# Fitting a helical minibinder to a Bradyrhizobium N-acetyltransferase

How does a binder grip a surface where charged side chains, exposed backbone and hydrophobic groups lie side by side? Every polar group it covers gives up water and needs a partner in return. This site on an N-acetyltransferase from Bradyrhizobium poses that problem to an 85-residue minibinder.

Target sequence: MPHATLEIRLLTRADAAIYRRIRLEALAAHPEAFASTFAREQEKPLPWFEERLTISDVFGAFIAGELVGVAGFWRQDGLQTMHKADLWGMYVRSSAGRSGVGRRLVDTVVAHAAKHVEKLQLSVASQNEPALRLYRAAGFVEYGREVKALKQNGRYFDEVLMKMFVDGSGK

Starting binder: NEEIKKMLRKMIDFLQNIRAVLYAELSELERELKENNEKDKKGGKKSKDKARELERKMREVQAKISFLSSIISVLRVMLRALLRQ

Co-folded model of the target and the binder:
Amino acid sequence: MPHATLEIRLLTRADAAIYRRIRLEALAAHPEAFASTFAREQEKPLPWFEERLTISDVFGAFIAGELVGVAGFWRQDGLQTMHKADLWGMYVRSSAGRSGVGRRLVDTVVAHAAKHVEKLQLSVASQNEPALRLYRAAGFVEYGREVKALKQNGRYFDEVLMKMFVDGSGK
Amino acid sequence: NEEIKKMLRKMIDFLQNIRAVLYAELSELERELKENNEKDKKGGKKSKDKARELERKMREVQAKISFLSSIISVLRVMLRALLRQ
Repeated sequence: MPHATLEIRLLTRADAAIYRRIRLEALAAHPEAFASTFAREQEKPLPWFEERLTISDVFGAFIAGELVGVAGFWRQDGLQTMHKADLWGMYVRSSAGRSGVGRRLVDTVVAHAAKHVEKLQLSVASQNEPALRLYRAAGFVEYGREVKALKQNGRYFDEVLMKMFVDGSGK
Repeated sequence: NEEIKKMLRKMIDFLQNIRAVLYAELSELERELKENNEKDKKGGKKSKDKARELERKMREVQAKISFLSSIISVLRVMLRALLRQ
């Protein structure tokens, strides 16, 4: 088959339906990786997903016109915290996992963050070694660990807390 | 107030659509610059002049994106505060 070009772009309200589909796919595939659940979001109507695309920046990765990955950027609201943002909701469909999509999404969010904030943060399940390697390679460093960050079906999952200063400060 | 939330959603949506078009333009300029640089086997003056022009256009588009993003950020803070009520 011909090599398909990877395109990354911001999702807008008009993309709510495809965003809903990949978001629910992510929650079903990796319930331990997110602070929300398939069951909770499955019941939300389309306008709920439209609102999420209205109040935050979500980048989508497309191959052959198909949405195969997402990563969100959420600038913090407070006057004392608005110099910071969170990378959240990162997911790449397994069929696209070896094509560099994950790194391209992370790099896109980092470049976006550098225009708007001083610090980009994220949390990631401590057992998610592929994601930890991805974020370290992109330049994130660990600053903490939240023990028992998530509880699912009687199991606890720790989260590694990571950061990057995107303004060149190095702190 | 529901009417203020509706207005903010419309304003954010409008600006986000404009910003999405600008990001698409930036992506196209980035592709053109990459192709131009890959064709420059001898470092010719025409290729270097084209690269400078593309880079200038990219900076102009990036400035527009940054300006719109600043406005969107303020509107989002307002909307998110109303949604918490």

All structures and binding outcomes here are computed predictions, not measurements. Each step edits the best design so far, and edited residues always belong to the binder.

## Arg31Asn and Arg80Ile

What if Arg31 in helix 1, which has no steady partner, becomes asparagine, while Arg80 in helix 2 becomes isoleucine? Arg80 touches target Ile55 and Trp74, hydrogen-bonds to backbone and pairs with Asp77.

The edits are predicted to improve binding and are kept. Asn31 bonds to the backbone of target Leu6, while Ile80 rests against target Trp74 and Asp77. Either the new bond or the nonpolar packing could be responsible.

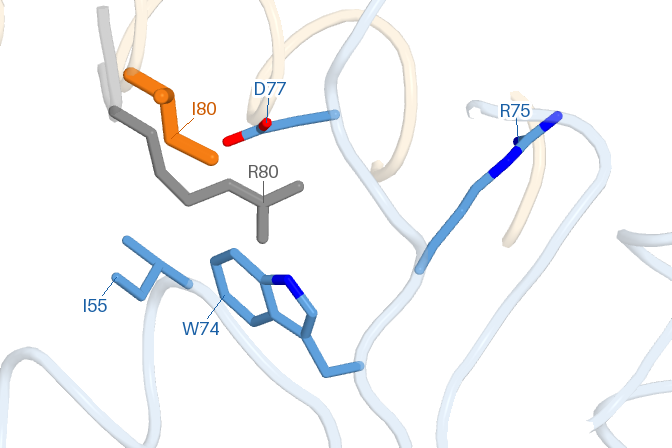
Arg80Ile beside target Ile55, Trp74, Arg75 and Asp77, with the old side chain gray, the new one orange and target residues blue. The close-ups each come from a single predicted structure, whose polar contacts are dashed; some don't hold up in repeat predictions, and the text doesn't count them.

## Arg19Ile and Ser69Glu

Arg19 in helix 1 touches target Leu10 and pairs with Asp57; Ser69 in helix 2 bonds to target His116. How do isoleucine and glutamate compare?

This variant is expected to be a weaker binder and is dropped. Glu69 engages target His112, Lys115 and His116, but Ile19 retains only Leu10. Losing the Asp57 salt bridge probably outweighs the gains.

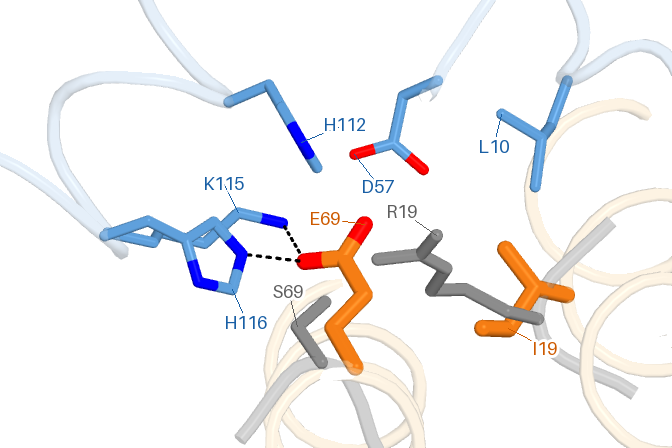
Ser69Glu and Arg19Ile with target Leu10, Asp57, His112, Lys115 and His116.

## Asn17Thr and Asn31Leu

What follows when helix 1 trades Asn17, which grazes target Thr12, for threonine, and Asn31, bonded to target Leu6, for leucine?

The pair comes out behind in the prediction and is discarded. Neither new residue holds a steady contact. Leucine's side chain cannot hydrogen-bond, so the missing link to Leu6 is a plausible cause.

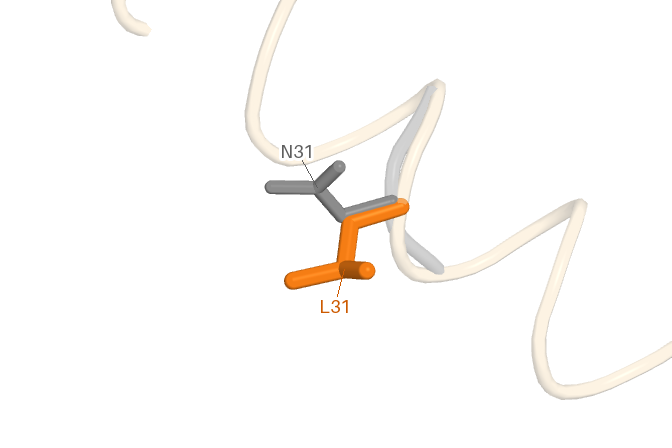
Asn31Leu, with the old binder laid onto the new pose and no target residue close enough to draw.

## Lys34Leu and Ser73Tyr

Lys34 in helix 1 has no regular partner, and Ser73 in helix 2 bonds to target Arg75. What do leucine and tyrosine do here?

They are predicted to boost binding and are carried forward. Tyr73 lies against target Arg75 and Met82 and bonds to the Gln76 backbone, while Leu34 only brushes target Arg104. Tyrosine, with its broad ring and polar tip, likely contributes more.

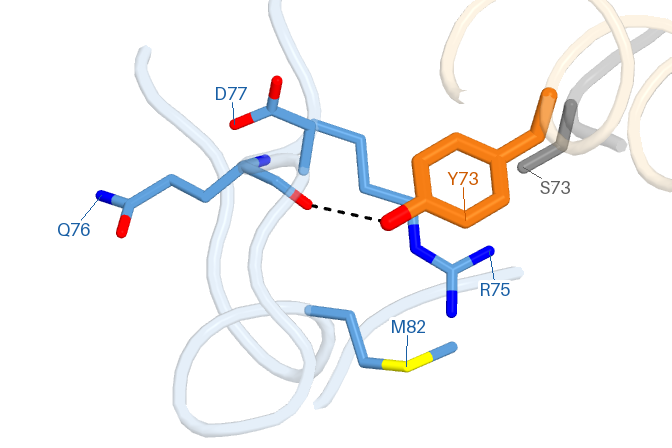
Ser73Tyr with target Arg75, Gln76, Asp77 and Met82.

## Ser69His and Tyr73Thr

What if Ser69, resting on target His116, becomes histidine, and Tyr73, engaging target Arg75, Gln76 and Met82, becomes threonine?

The combination is computed to be strongly unfavorable and is rejected. His69 reaches target His112 and His116, but Thr73 scarcely meets Arg75. Threonine seems too short to replace the ring and its backbone bond.

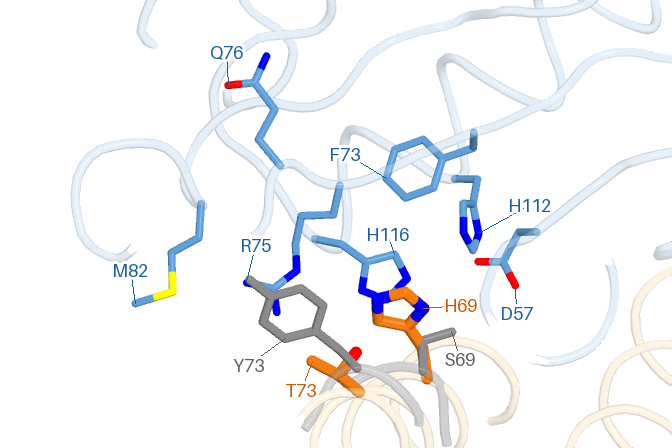
Ser69His and Tyr73Thr with target residues including Arg75, Gln76, Met82, His112 and His116.

## Ser27Thr and Arg76Val

Ser27 in helix 1 bonds to the backbone of target Ile8. Arg76 in helix 2 bonds to target backbone at Thr54, Ile55 and Ser56 and pairs with Asp57. How do threonine and valine fare?

They are predicted to impair binding severely and are dropped. No reliable bound arrangement emerges, so new contacts cannot be read. Valine lacks arginine's reach, charge and hydrogen-bond donors, making it the likelier cause.

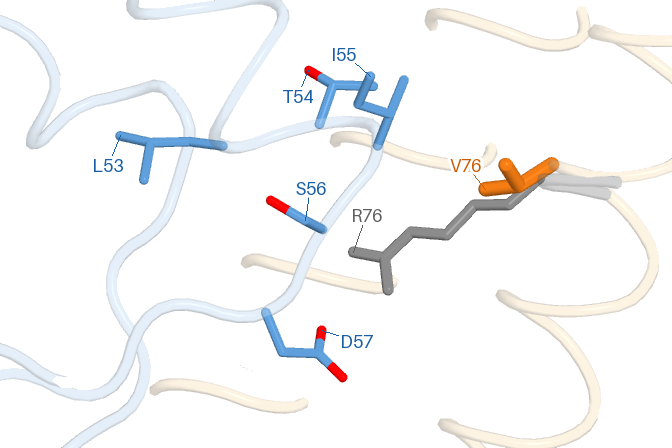
Arg76Val laid onto the earlier design's pose, with target Leu53 through Asp57.

## Glu30Asp and Leu83Ala

Does it matter if Glu30 in helix 1, paired with target Arg104, shortens to aspartate, and Leu83 in helix 2, grazing target Glu51, to alanine?

Predicted binding is about the same, and neither edit is kept. Asp30 preserves the salt bridge, and Ala83 gives up a contact that was apparently marginal.

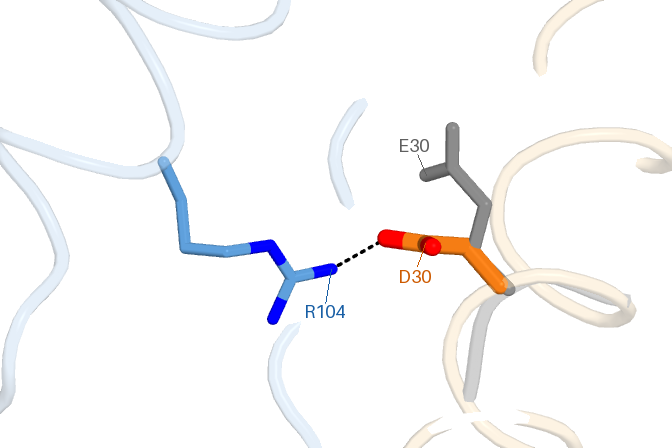
Glu30Asp with target Arg104.

## Ala24Asp and Arg76Tyr

Ala24 in helix 1 lightly touches target Glu7 and Arg9, while Arg76 holds target Thr54 through Asp57. What happens with aspartate and tyrosine in their places?

The variant is expected to be a much weaker binder and is set aside. It cannot be placed on the target with confidence. Tyrosine's bulk probably cannot replace arginine's charged bonding network, though Asp24 may also be at fault.

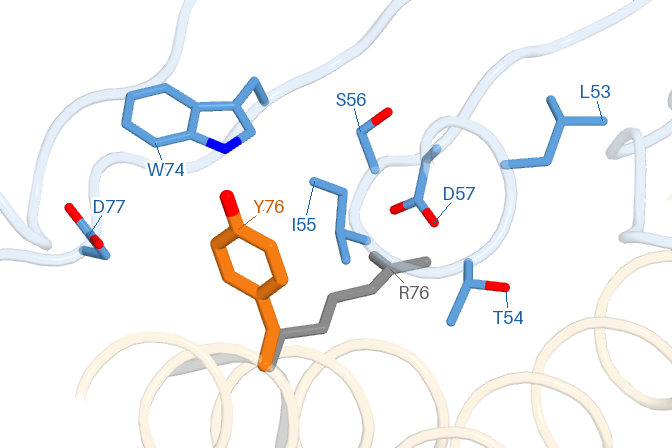
Arg76Tyr laid onto the earlier design's pose, with target Leu53 through Asp57, Trp74 and Asp77.

## Asp13Glu and Ser66Gly

Asp13 in helix 1 pairs with target Arg13 and bonds to Thr54; Ser66 in helix 2 skims target Lys115 and His116. What comes of glutamate and glycine?

They are predicted to diminish binding and are not kept. Glu13 retains its partners and Gly66 still skims His116, so local contacts explain little. Binder Ser27 and Asn31 lose their bonds to target backbone, perhaps because the longer acid nudges helix 1 or glycine loosens helix 2.

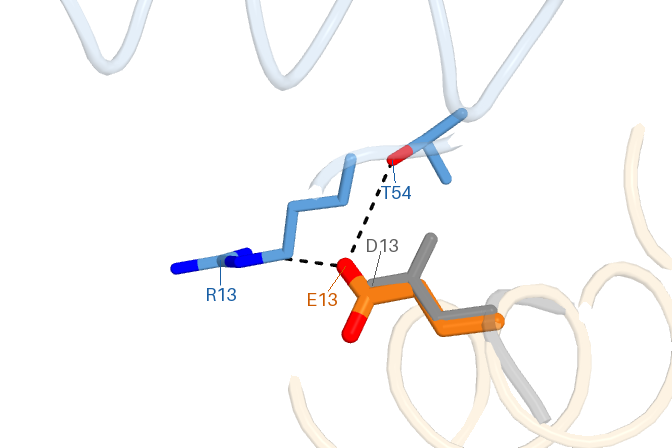
Asp13Glu with target Arg13 and Thr54.

## Tyr73Glu and Arg76Ile

What if glutamate replaces Tyr73, which lies on target Arg75 and Met82, and isoleucine replaces Arg76, the partner of target Thr54 through Asp57?

This pair comes out far behind in the prediction and is discarded. It yields no trustworthy pose, plausibly because helix 2 loses both its aromatic packing and its main polar network.

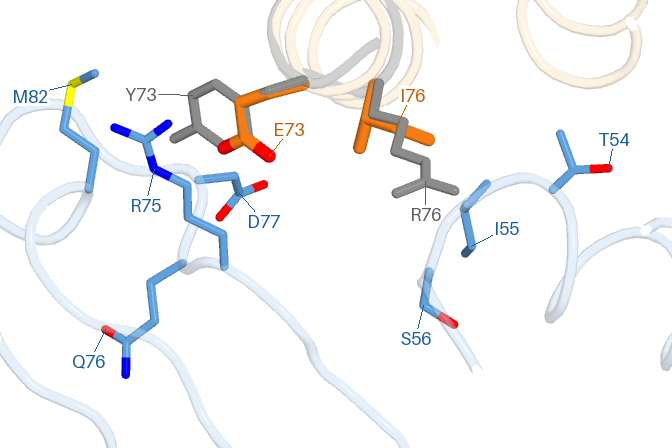
Arg76Ile and Tyr73Glu laid onto the earlier design's pose, with target Thr54 through Ser56, Arg75 through Asp77, and Met82.

## Gln16Asn and Ala20Ser

In helix 1, Gln16 touches target Leu10 and bonds to Asp57, while Ala20 just reaches target Leu10 and Thr12. How do asparagine and serine compare?

The edits are computed to be favorable and are carried forward. Asn16 bonds to the backbone of target Leu11, and Ser20 to target Arg9 and the Leu10 backbone. Short polar side chains appear to suit this exposed stretch, though their contributions cannot be separated.

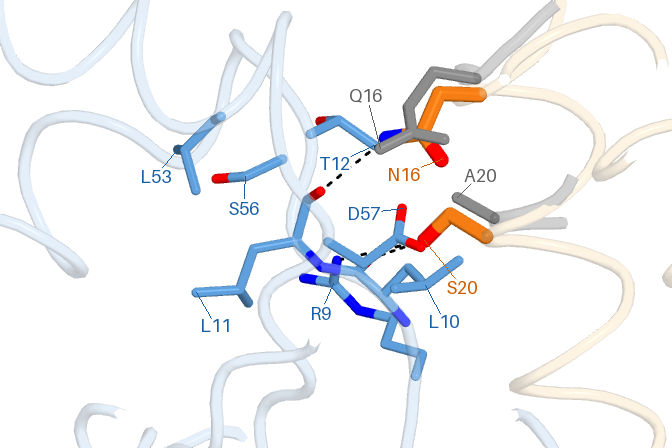
Gln16Asn and Ala20Ser with target Arg9 through Thr12, Leu53, Ser56 and Asp57.

## Glu30Thr and Glu60Val

What happens when Glu30, paired with target Arg104, becomes threonine, and Glu60, with no steady contact from helix 2, becomes valine?

The variant comes out level in the prediction and is not adopted. Thr30 touches Arg104 without a salt bridge, and Val60 remains unengaged. That charge pair seems to add little, as is common near solvent.

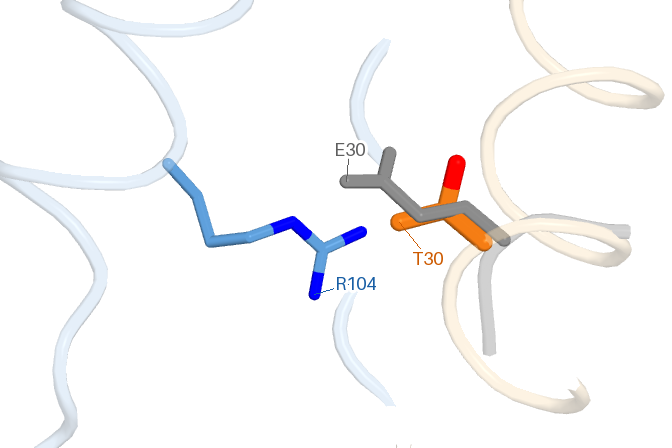
Glu30Thr with target Arg104.

## Tyr23Phe and Glu30Thr

Tyr23 in helix 1 nestles among target Arg9, Leu10, Phe59 and His112, bonding to the histidine. What if it becomes phenylalanine while Glu30, the partner of target Arg104, becomes threonine?

Predicted binding hardly changes, so the best design so far stands. Phe23 keeps the same neighbors without the hydrogen bond, and Thr30 only grazes Arg104. The ring probably matters more than its hydroxyl.

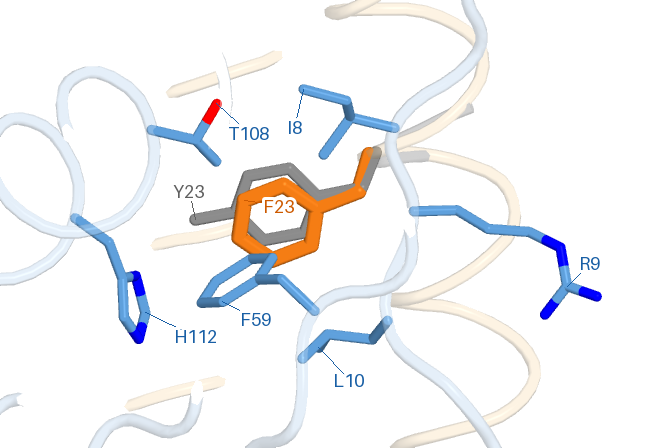
Tyr23Phe with target Ile8 through Leu10, Phe59, Thr108 and His112.

## Tyr23Trp and Ser27Pro

How does the binder respond to tryptophan in place of Tyr23, seated by target Phe59 and His112, and proline in place of Ser27, which touches target Glu7 and bonds to Ile8?

The edits are predicted to impair binding and are dropped. Trp23 bonds to the Ile8 backbone and trades His112 for target Thr108. Pro27 has no steady contact, and binder Asn16 and Ser20 lose their bonds to target backbone. Proline may distort helix 1, or the larger ring may displace it.

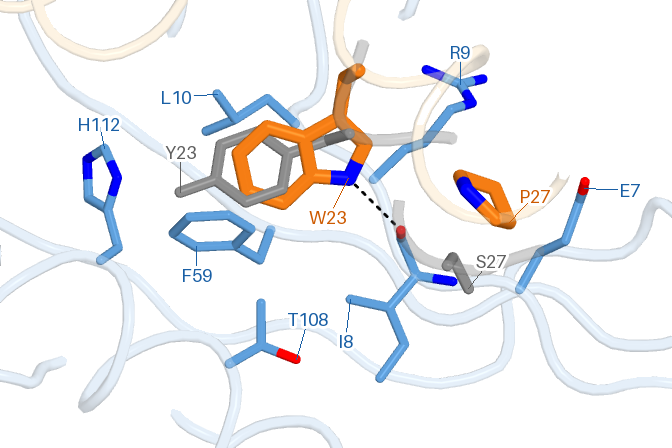
Tyr23Trp and Ser27Pro with target Glu7 through Leu10, Phe59, Thr108 and His112.

## Glu30Gln and Ser69Tyr

Glu30 pairs with target Arg104, and Ser69 rests on target His116. What do glutamine and tyrosine bring?

The pair is computed to be roughly neutral and is not kept. Gln30 hydrogen-bonds to Arg104, and Tyr69 spreads across target Arg75, His112 and His116. Contacts lost by binder Asn16 and Tyr23 may offset the added packing.

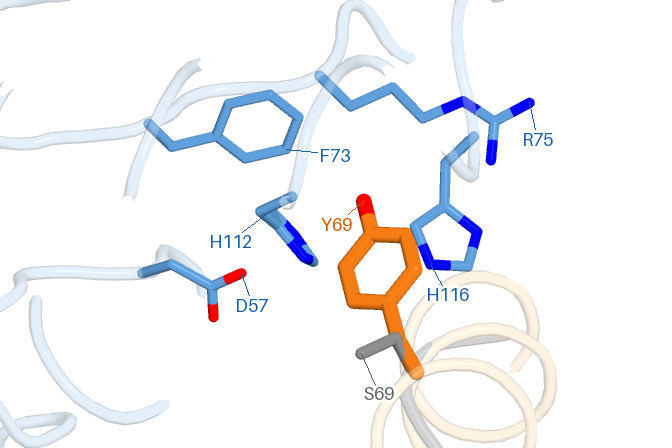
Ser69Tyr with target Asp57, Phe73, Arg75, His112 and His116.

## Asn16Thr and Glu35Leu

What if Asn16, bonded to the backbone of target Leu11, becomes threonine, and Glu35, unengaged farther along helix 1, becomes leucine?

This is predicted to diminish binding greatly and is rejected. Neither new residue finds a steady partner, the binder shifts, and its Asp13 loses the salt bridge to target Arg13. Branched threonine may be unable to make the bonds available to asparagine or glutamine here.

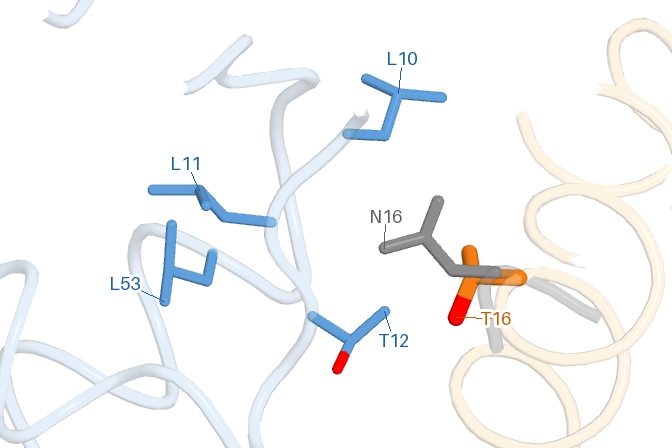
Asn16Thr with target Leu10, Leu11, Thr12 and Leu53.

## Ser66Ala and Leu83Met

Ser66 brushes target Lys115 and His116, and Leu83 brushes target Glu51. How do alanine and methionine fare?

The variant is expected to bind about as well and is not adopted. Ala66 settles against Lys115, while Met83 still makes only glancing contact with Glu51. Both positions appear peripheral.

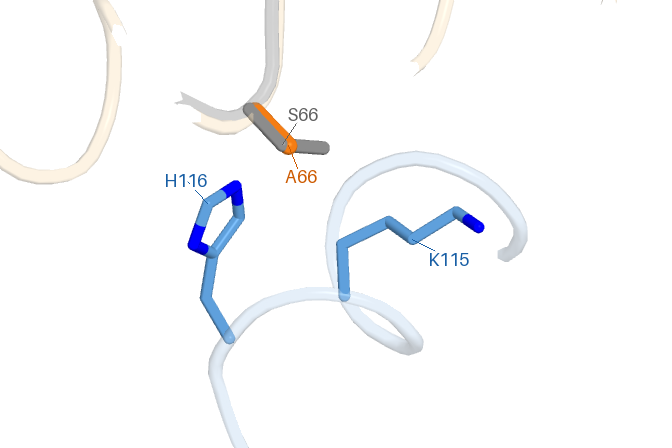
Ser66Ala with target Lys115 and His116.

## What does this target want from a binder?

The best design overall carries Gln16Asn, Ala20Ser, Arg31Asn, Lys34Leu, Ser73Tyr and Arg80Ile. It is expected to be a much stronger binder than the starting design, and its interface is confidently predicted.

Final sequence: NEEIKKMLRKMIDFLNNIRSVLYAELSELENELLENNEKDKKGGKKSKDKARELERKMREVQAKISFLSSIIYVLRVMLIALLRQ

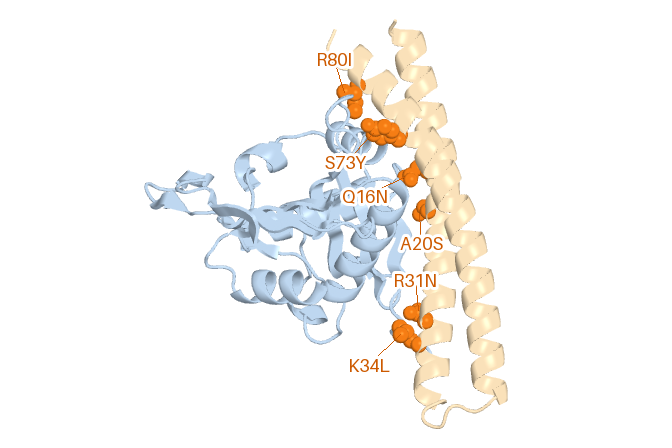
The final complex, with the target pale blue, the binder pale orange and side chains that differ from the start as orange spheres.

Because edits came in pairs, preferences at single positions are inferences. Along binder helix 1, the predictions favor short polar side chains that meet target backbone between Leu6 and Leu11: Asn16, Ser20, Ser27 and Asn31. They also favor tyrosine or phenylalanine at binder position 23, against target Leu10 and Phe59, and complementary charges, with binder Asp13 facing target Arg13 and binder Arg19 facing target Asp57.

On helix 2, they favor Arg76, which joins target backbone and Asp57, and Tyr73, which covers target Arg75 and Met82. Binder Ile80 offers nonpolar packing against target Trp74. Binder positions 30 and 83 accept several side chains, and extra contacts from position 69 bring no predicted gain in the pairs tried.

The predictions argue most strongly against replacing binder Arg76, shrinking Tyr73 or putting threonine at position 16. They also discourage nonpolar residues at binder positions 19 and 31, and proline or glycine within the contacting helices.